# Fitting a helical minibinder to TsaE

The site on TsaE, a tRNA threonylcarbamoyladenosine biosynthesis protein from Porticoccaceae, posed a problem of mixed chemistry. Aromatic and aliphatic side chains lay among acidic residues and exposed loop backbone. A binder had to cover the greasy patches while offering partners to polar groups that would otherwise bond with water.

Target sequence: MSQVFSKEITGEEAMVQFGESLGHSLCITPIENVPGDFANGALIFFDGDLGAGKTTLCRGVLQAFGHKGAVKSPTYTLVESYILGAAQLHHFDLYRLGDPEELEFIGIRDYLQPGNYCLIEWPNRGAGILPIPDLKVNIGVTKAGRDVKITAETEVGEFMLSQLAERERN

Starting minibinder, 84 residues: GGYTEAELERIEELADKQKAIMRRMREVQIQIYKNPGSASTAALLAELQRLNDQEKALHDQIIAILLAKRERREREEERERRRQ

The two are predicted to dock like this:
């Protein structure tokens, strides 16, 4: 039974703050007997139209891991990588993905290794190559702002979503 | 499709180097996680950042090849339109 979390968000600052809550829900220590291997990593797909807030959410996630500074979608470079403490985060934008083989040329499998955090905007452009994500984030436009719906697709994703729900309960 | 033999060879060379760097980054990351708070943690974190910089440089070279191929395709499409 897939878990779903939904929240209506108004304004850019609130979207960044929600992204930060999401990011904190990803940095958990899931393994008792291997504490140094707590970083299971996560694969997160961000769906939504241009201007819906995908990059704004990604900025919040990166802030939760300690990033200080601007976050710009890597539209032409396909991926931008961040070393934040010992964590490796890879922010993808596949809007301008050309041929499918481009993902292989940039070494997509190495970015998607267990333990890495991968944030993928426009994931449909990589269909057929990208694996099933842990979380799918859908951003819709409403009269009041944005409707963010997050669906867990794996057991790891379900755990992360339960942590997000706990954090957002207040 | 659309890449020259020289470009494919160069991409393979760059990808092999990139893979090696990312493997070492993973090894360093695991060392930090398994030995939290060790005296070497600061040095290992600095090494991760240096490796990330090297990986970015290789990635940029691969991207340049992808962009050059896209530009060639755009020129070919324009030439075809002019013939029609």
């Amino acid at each position: 039974m897939s878990q779903v979390f939904s929240k209506e968000i108004t304004g850019e600052e609130a979207m960044v703050q929600f992204g930060e809550s999401l990011g904190h829900s990803l940095c958990i220590t899931p393994i008792e007997n291997v504490p140094g291997d707590f970083a299971n990593g996560a694969l997160i797909f961000f769906d939504g139209d241009l201007g819906a807030g995908k990059t704004t959410l990604c900025r919040g996630v990166l802030q939760a891991f300690g990033h200080k500074g601007a976050v710009k979608s890597p539209t032409y470079t396909l991926v931008e990588s961040y070393i934040l403490g010992a964590a490796q985060l890879h922010h993808f934008d596949l809007y301008r993905l050309g041929d499918p083989e481009e993902l292989e040329f940039i070494g997509i499998r190495d970015y998607l290794q267990p333990g890495n955090y991968c944030l993928i905007e426009w994931p449909n452009r990589g269909a057929g190559i990208l694996p099933i994500p842990d979380l799918k984030v859908n951003i819709g436009v409403t009269k009041a702002g944005r409707d963010v719906k997050i669906t867990a697709e794996t057991e790891v994703g379900e755990f992360m979503l339960s942590q997000l729900a706990e954090r957002e309960r207040n | 499709g659309g890449y020259t033999e020289a470009e494919l060879e160069r991409i393979e060379e760059l990808a092999d180097k990139q893979k090696a760097i990312m493997r070492r980054m993973r090894e360093v990351q695991i060392q930090i996680y398994k030995n939290p708070g060790s005296a070497s943690t600061a040095a290992l974190l600095a090494e991760l950042q240096r490796l990330n910089d090297q990986e970015k440089a290789l990635h940029d070279q691969i991207i340049a090849i992808l962009l050059a191929k896209r530009e060639r395709r755009e020129r070919e499409e324009e030439r075809e339109r002019r013939r029609q």

The binder laid two helices across this surface. Each variant was made from the baseline, meaning the best design so far, and compared with it. All structures and binding changes came from a computational model that judged predicted interfaces, and none was measured.

## The target's helical face

The first variant combined Met22Phe in helix 1 with Leu66Ile in helix 2, and the modelled interface improved. Both positions kept their partners: Phe22 lay against the target's Asp110 and Tyr111, and Ile66 against its Glu102 and Phe105. Elsewhere, binder Lys19 gained a salt bridge to target Asp110, and binder His59 a hydrogen bond to target Tyr111. The stiffer side chains may have seated the helices better, although their contributions could not be separated. Both mutations entered the baseline.

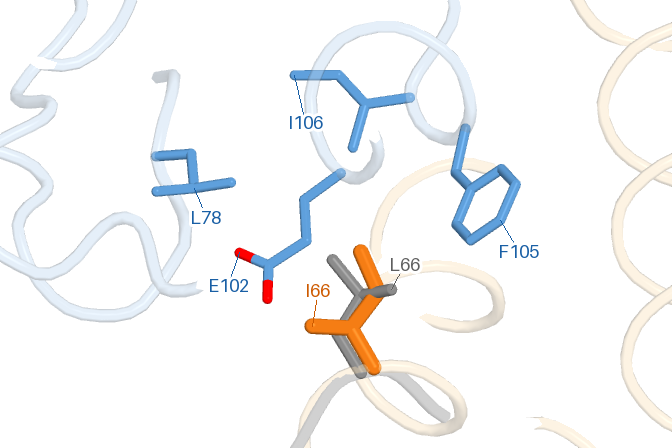
Leu66Ile near target Leu78, Glu102, Phe105 and Ile106, with the old side chain in gray, the new one in orange and the target's residues in blue. These views use one predicted model apiece and draw its polar contacts as dashes; the text counts only contacts that most of the models share.

## Around the target's Ile83 and Ala86

With Tyr33Glu in helix 1 and Leu48Met and Asn52Asp in helix 2, predicted affinity decreased sharply. In the baseline, Tyr33 had touched target Pro30 and Ala86, Leu48 had covered target Ile83 and Ala86, and Asn52 had also rested on that isoleucine. The variant could not be placed reliably, so its contacts were unknown. Bringing carboxylates to a nonpolar patch plausibly carried a high cost in lost hydration. The mutations were discarded.

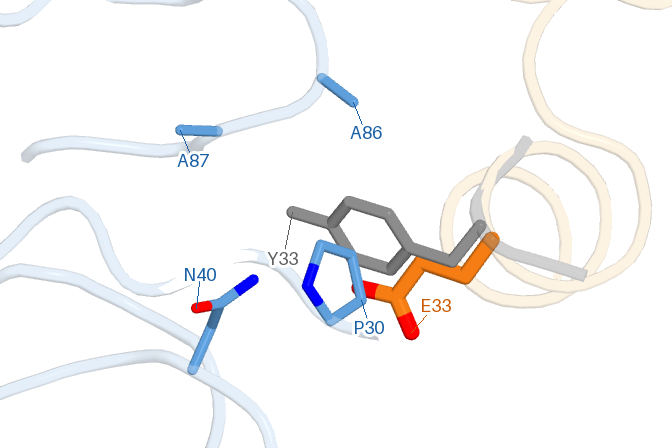
Tyr33Glu, superimposed on the earlier design's pose, with target Pro30, Asn40, Ala86 and Ala87.

Tyr3Phe, Gln29Lys and Leu48Tyr came next, and the modelled interface deteriorated. Phe3, in the binder's opening loop, still met target Phe105. Lys29 in helix 1 bonded to the backbone of target Gly115 instead of Ala86, while Tyr48 kept leucine's packing and added hydrogen bonds to target Ala86 and Gln88. However, binder Ile32 and Leu45 came away from Ala86, and binder Lys19 lost its salt bridge. The bulky tyrosine may have gained its bonds at the expense of neighbouring contacts. The baseline stood.

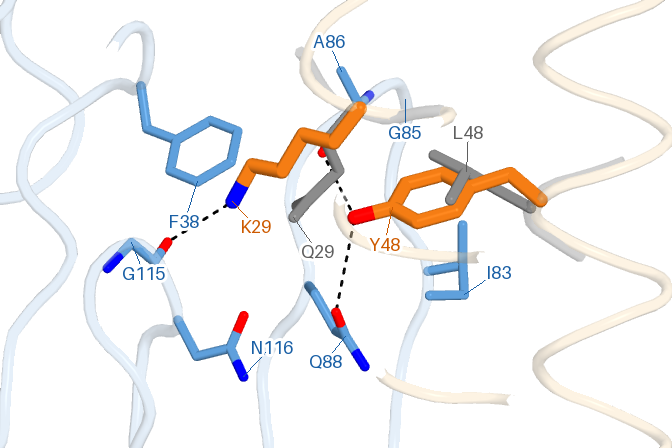
Leu48Tyr and Gln29Lys among target Ile83, Ala86, Gln88 and Gly115.

Lys19His, Gln29Arg and Ile62Val together increased predicted affinity. Arg29 kept glutamine's bond to the backbone of target Ala86, added bonds to the target's Gly115 backbone and Asn116, and lay against its Phe38 and Gln88. A guanidinium group donates hydrogen bonds in several directions, which probably suited this junction of loops.

His19 replaced the salt bridge to target Asp110 with a hydrogen bond and packing, and the smaller Val62 still reached target Phe105 and Ile106. Binder Lys56 also picked up contacts with target Ser81. Arginine offered the most visible explanation, but it was not tested alone. All three mutations were carried forward.

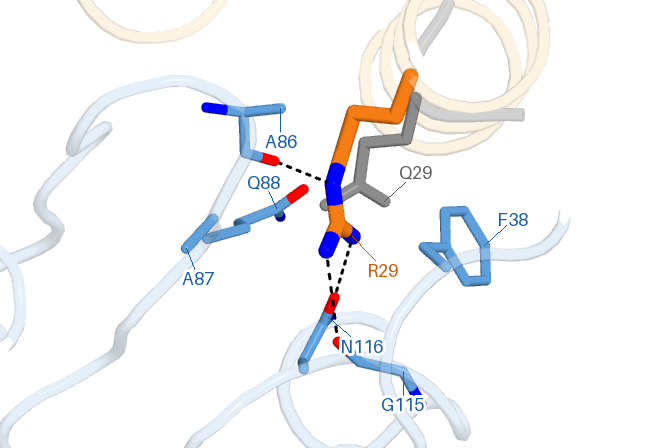
Gln29Arg with target Phe38, Ala86, Gln88, Gly115 and Asn116.

## The flanks of the interface

Pairing Ile63Met with Glu80Gln, both in binder helix 2, left predicted affinity about the same. Methionine covered target Thr77 and Leu78 as isoleucine had, suggesting that this patch accepted either nonpolar shape. Binder position 80 had no lasting contact in either form. Neither mutation was kept.

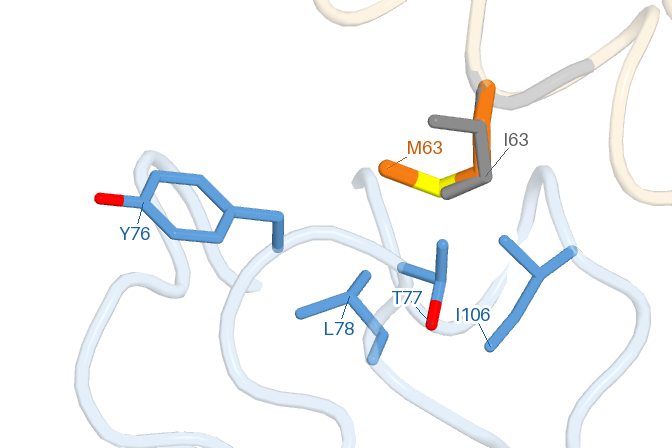
Ile63Met beside target Tyr76, Thr77, Leu78 and Ile106.

The helix 1 mutations Ile11Gly and Tyr33Leu made little difference to the quality of the modelled interface. Gly11 hardly reached target Phe105, and binder Leu8 lost that ring too, but binder Ile65 now met it, perhaps compensating. Leu33 held target Phe38 while releasing Ala86. Binder Lys69 gained a salt bridge to target Glu102, and binder Arg26 lost its bond to the backbone of target Pro114. The baseline was retained.

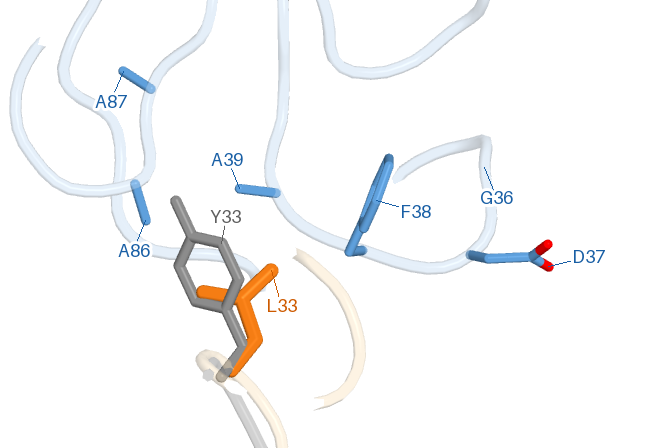
Tyr33Leu near target Phe38, Ala39 and Ala86.

Leu8Lys with Arg26Pro, also in helix 1, produced no clear change in predicted affinity. Lys8 left target Phe105, and Pro26 gave up the bond to target Pro114 and only grazed Gln113. Binder Arg29 also lost its backbone bonds and its packing against target Gln88. The contacts did not explain why these losses, or a proline within a helix, were tolerated, and they cautioned against crediting Arg29's bonds too heavily. The variant was set aside.

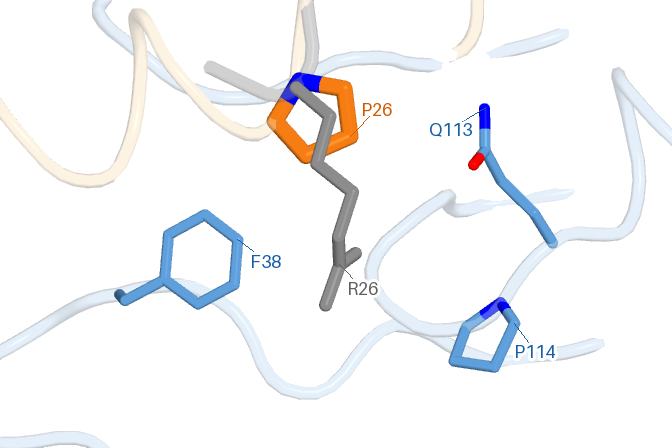
Arg26Pro with target Phe38, Gln113 and Pro114.

## Around the target's Glu102, Phe105 and Tyr111

When Glu55Arg, Leu67His and Arg70His were introduced along helix 2, the modelled interface was no better or worse. Arg55 preserved the contacts with target Tyr111 and added a bond to Ser81, while His67 newly reached target Tyr76. Arg70 had bonded to the target's Arg96 backbone and formed a salt bridge with its Glu102, whereas His70 only hydrogen-bonded to Glu102.

Gains elsewhere included a salt bridge from binder Arg26 to target Asp37, while losses included the bonds from binder Lys56 to target Glu80 and Ser81. These shifts apparently balanced, and nothing was carried forward.

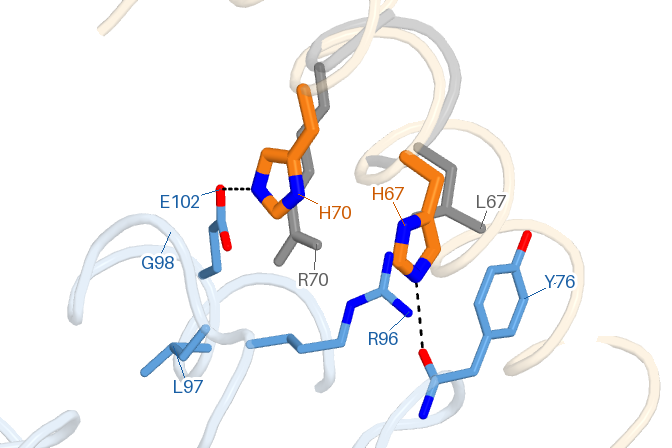
Arg70His and Leu67His near target Tyr76, Arg96 and Glu102.

Combining Ile11Gly with Arg70His held predicted affinity roughly level, so the baseline stayed. His70 bonded to and rested against target Glu102, suggesting that a shorter polar residue could stand in for arginine. Binder Lys69 gained a salt bridge to the same glutamate, though binder Lys56 let go of target Ser81. At target Phe105, binder Ile65 again took over from positions 8 and 11.

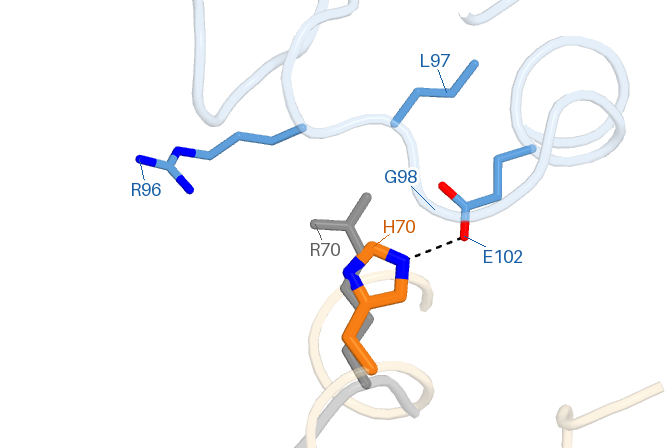
Arg70His with target Arg96, Leu97, Gly98 and Glu102.

A variant carrying Tyr3Phe, Glu55Arg and Arg75Ala roughly matched the baseline in predicted affinity and was not adopted. Phe3 stayed on target Phe105, and binder position 75 remained off the interface. Arg55 again bonded to target Ser81 as binder Lys56 lost target Ser81 and Glu80, as though the adjacent cations competed for one spot. The tolerance of Phe3 here suggested that its earlier companions, Gln29Lys and Leu48Tyr, were likelier sources of that variant's decline.

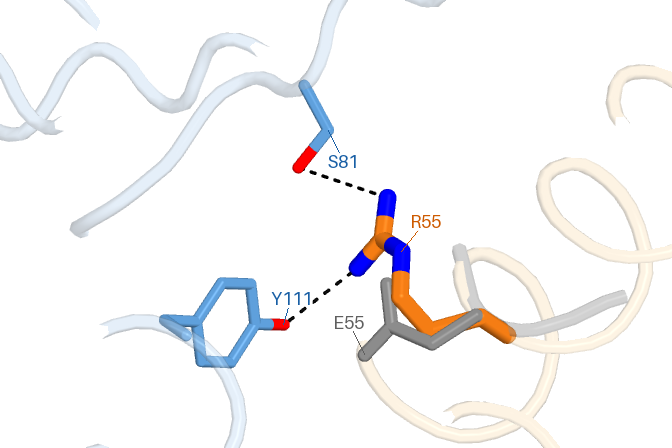
Glu55Arg beside target Ser81 and Tyr111.

Leu8Lys and Tyr33Leu together neither improved nor worsened the modelled interface appreciably. Lys8 lost leucine's contact with target Phe105, and Leu33 kept target Phe38 but not Ala86. Both lost contacts seemed dispensable, probably because other binder residues covered the same surfaces. The baseline remained in place.

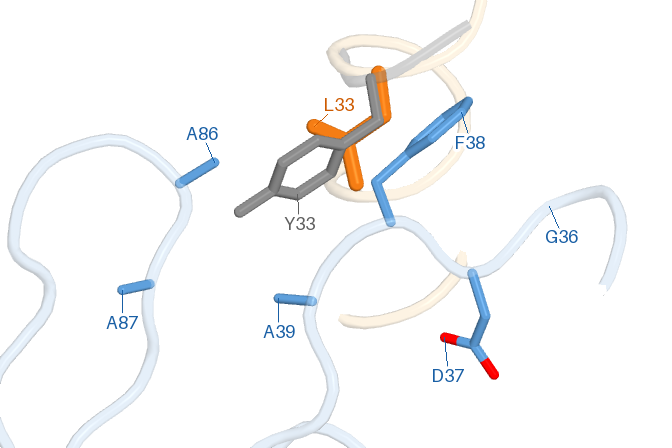
Tyr33Leu alongside target Asp37, Phe38, Ala39 and Ala86.

With Glu55Arg and Leu67His, predicted affinity was again essentially unchanged. Arg55 added its bond to target Ser81, and the previously unengaged position 67 lay against target Tyr76 and bonded to its backbone. Binder Ile63 reached that tyrosine too. In exchange, binder Lys56 lost target Ser81, and binder His59 lost its bond to target Tyr111. The new contacts may simply have offset the lost ones, and the pair was dropped.

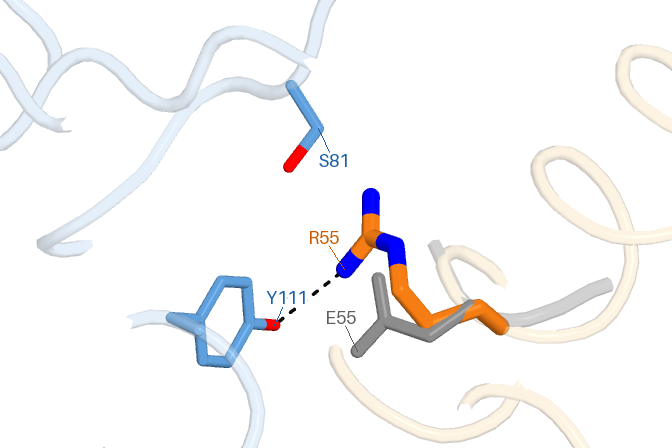
Glu55Arg with the target's Ser81 and Tyr111.

## The binder's outer surface and the rim

Glu12Arg in helix 1 and Glu74Asp in helix 2 had no appreciable effect on the modelled interface. Neither position engaged the target consistently before or after. Even a charge reversal, which might have attracted this acidic site, brought no evident benefit from a distance, and neither mutation was retained.

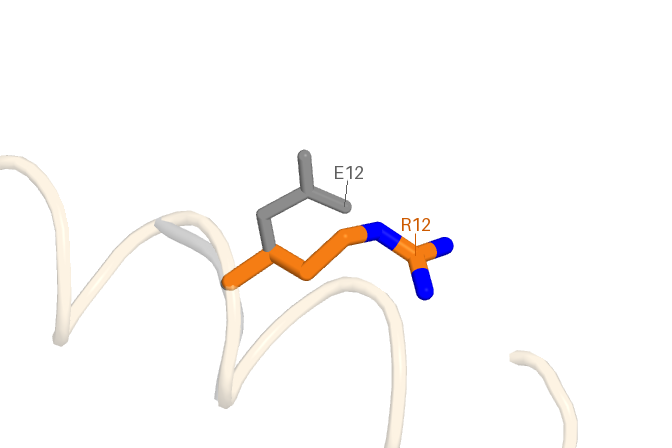
Glu12Arg, with no target residue near enough to be drawn.

Bringing Ile11Gly, Arg70His and Glu74Asp together left predicted affinity close to that of the baseline, which stayed. As before, His70 traded arginine's bonds for a hydrogen bond and packing at target Glu102, and binder Lys69 paired with that acid. Binder Ile65 covered target Phe105 as positions 8 and 11 withdrew. Asp74 made no stable contact and appeared to be a bystander.

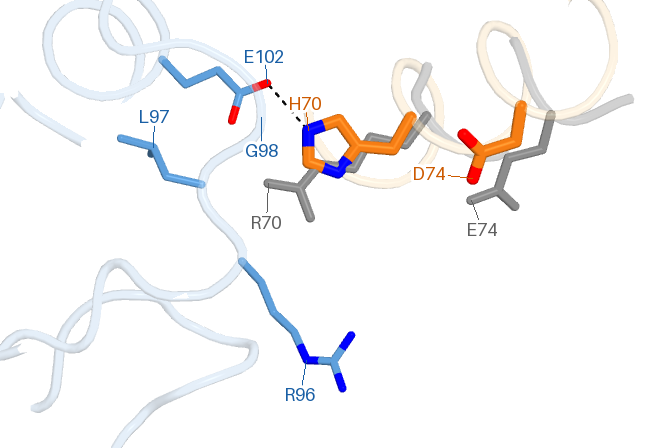
Arg70His and Glu74Asp, shown with target Arg96, Leu97, Gly98 and Glu102.

The related set of Ile11Gly, Glu55Arg and Glu74Asp also gave a comparable modelled interface. Two familiar exchanges occurred together: binder Ile65 replaced positions 8 and 11 on target Phe105, and Arg55 replaced binder Lys56 on target Ser81. The salt bridge from binder Lys69 to target Glu102 reappeared as well. Combining these rearrangements revealed no hidden benefit, and the variant was left behind.

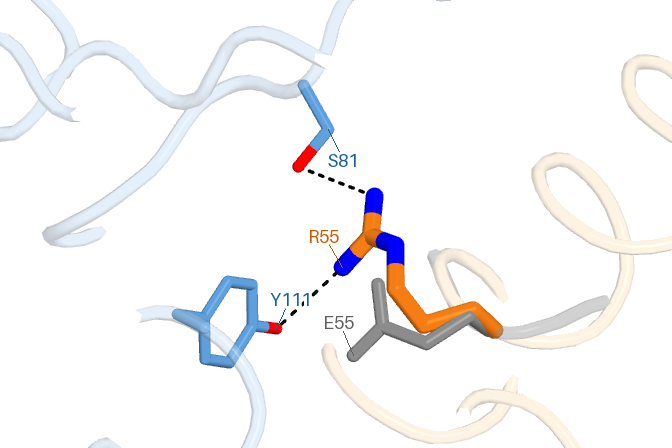
Glu55Arg near target Ser81 and Tyr111.

After Tyr3His, His19Arg and Ile30Lys, predicted affinity remained about where it had been. His3 still presented a ring to target Phe105. Arg19 lay against target Asp110 without histidine's hydrogen bond, and Lys30 in helix 1 kept target Phe38 while also touching Asp37. Neither new cation formed a salt bridge, a reminder that nearby opposite charges need not pair. The baseline was kept.

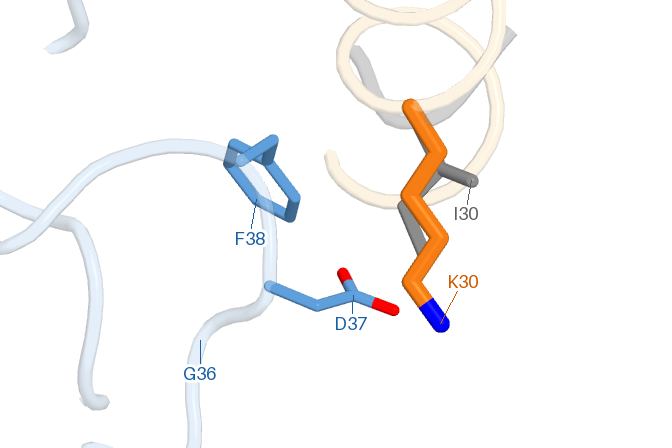
Ile30Lys next to target Gly36, Asp37 and Phe38.

## Polar side chains facing the target's strands and loops

Gln49Asp, Asn52Ser and Lys69Arg, all in helix 2, yielded a modelled interface on a par with the baseline and were not taken up. Position 49 only brushed target Ile83 in either form, while Ser52 maintained asparagine's packing there. Arg69 lost lysine's salt bridge to target Asp99, which may have been too exposed to water to contribute much.

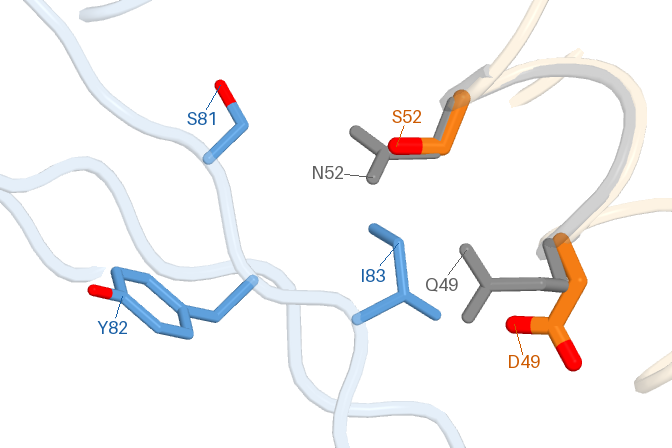
Asn52Ser and Gln49Asp with target Ser81, Tyr82 and Ile83.

Arg26Met together with Arg70Gln caused a large decrease in predicted affinity, and the variant was rejected. Arg26 had bonded to the backbone of target Pro114, and Arg70 to the target's Arg96 backbone and Glu102. No dependable binding geometry emerged for their replacements. Neither arginine had been indispensable, since variants with Pro26 or His70 had held level. Perhaps glutamine could not hold Glu102 as histidine had, methionine fitted poorly, or weakening two distant attachment points at once was too much.

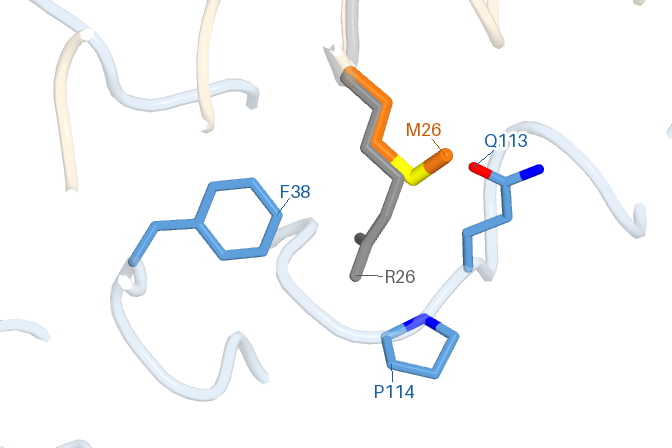
Arg26Met, superimposed on the earlier design's pose, with target Phe38, Gln113 and Pro114.

## The whole interface

The best design carried Lys19His, Met22Phe, Gln29Arg, Ile62Val and Leu66Ile. Its interface was modelled with confidence, and its predicted affinity exceeded that of the starting design.

Final sequence: GGYTEAELERIEELADKQHAIFRRMREVRIQIYKNPGSASTAALLAELQRLNDQEKALHDQVIAIILAKRERREREEERERRRQ

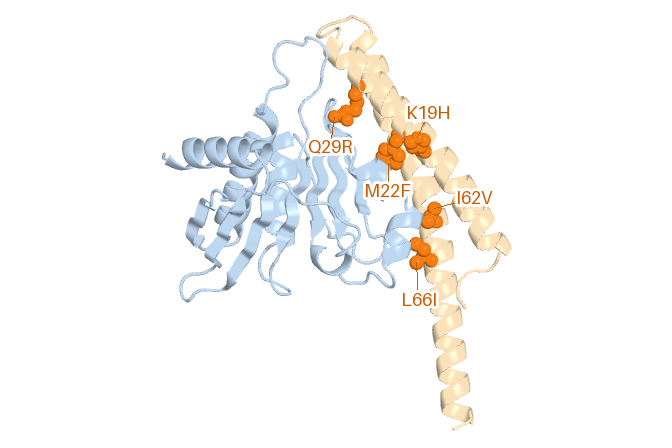
The final complex, with the target in pale blue, the binder in pale orange and the side chains that differ from the start as orange spheres.

The predictions favored nonpolar cover along both helices: aromatic Phe22 on target Tyr111, branched Val62 on target Phe105 and Ile106 with Ile66 alongside, and isoleucine or methionine at position 63 on target Thr77 and Leu78. Binder Met25, Ile32, Leu45 and Leu48 covered the patch around target Ile83 and Ala86, and either tyrosine or leucine served at position 33.

Among polar groups, they favored hydrogen-bond donors facing the target's acids and backbone: Arg29 between the loops, His19 at target Asp110, and arginine or histidine at position 70 by target Glu102. Binder Glu55 and His59 bonded to target Tyr111, with arginine an equal alternative at 55. Because the favorable mutations arrived in groups, their individual worth remained uncertain.

Changes at binder positions 3, 8, 11, 12, 74, 75 and 80 were tolerated in at least some combinations but offered no predicted gain. The combinations to avoid were acids at 33 and 52 with methionine at 48, tyrosine at 48 with lysine at 29, and methionine at 26 with glutamine at 70.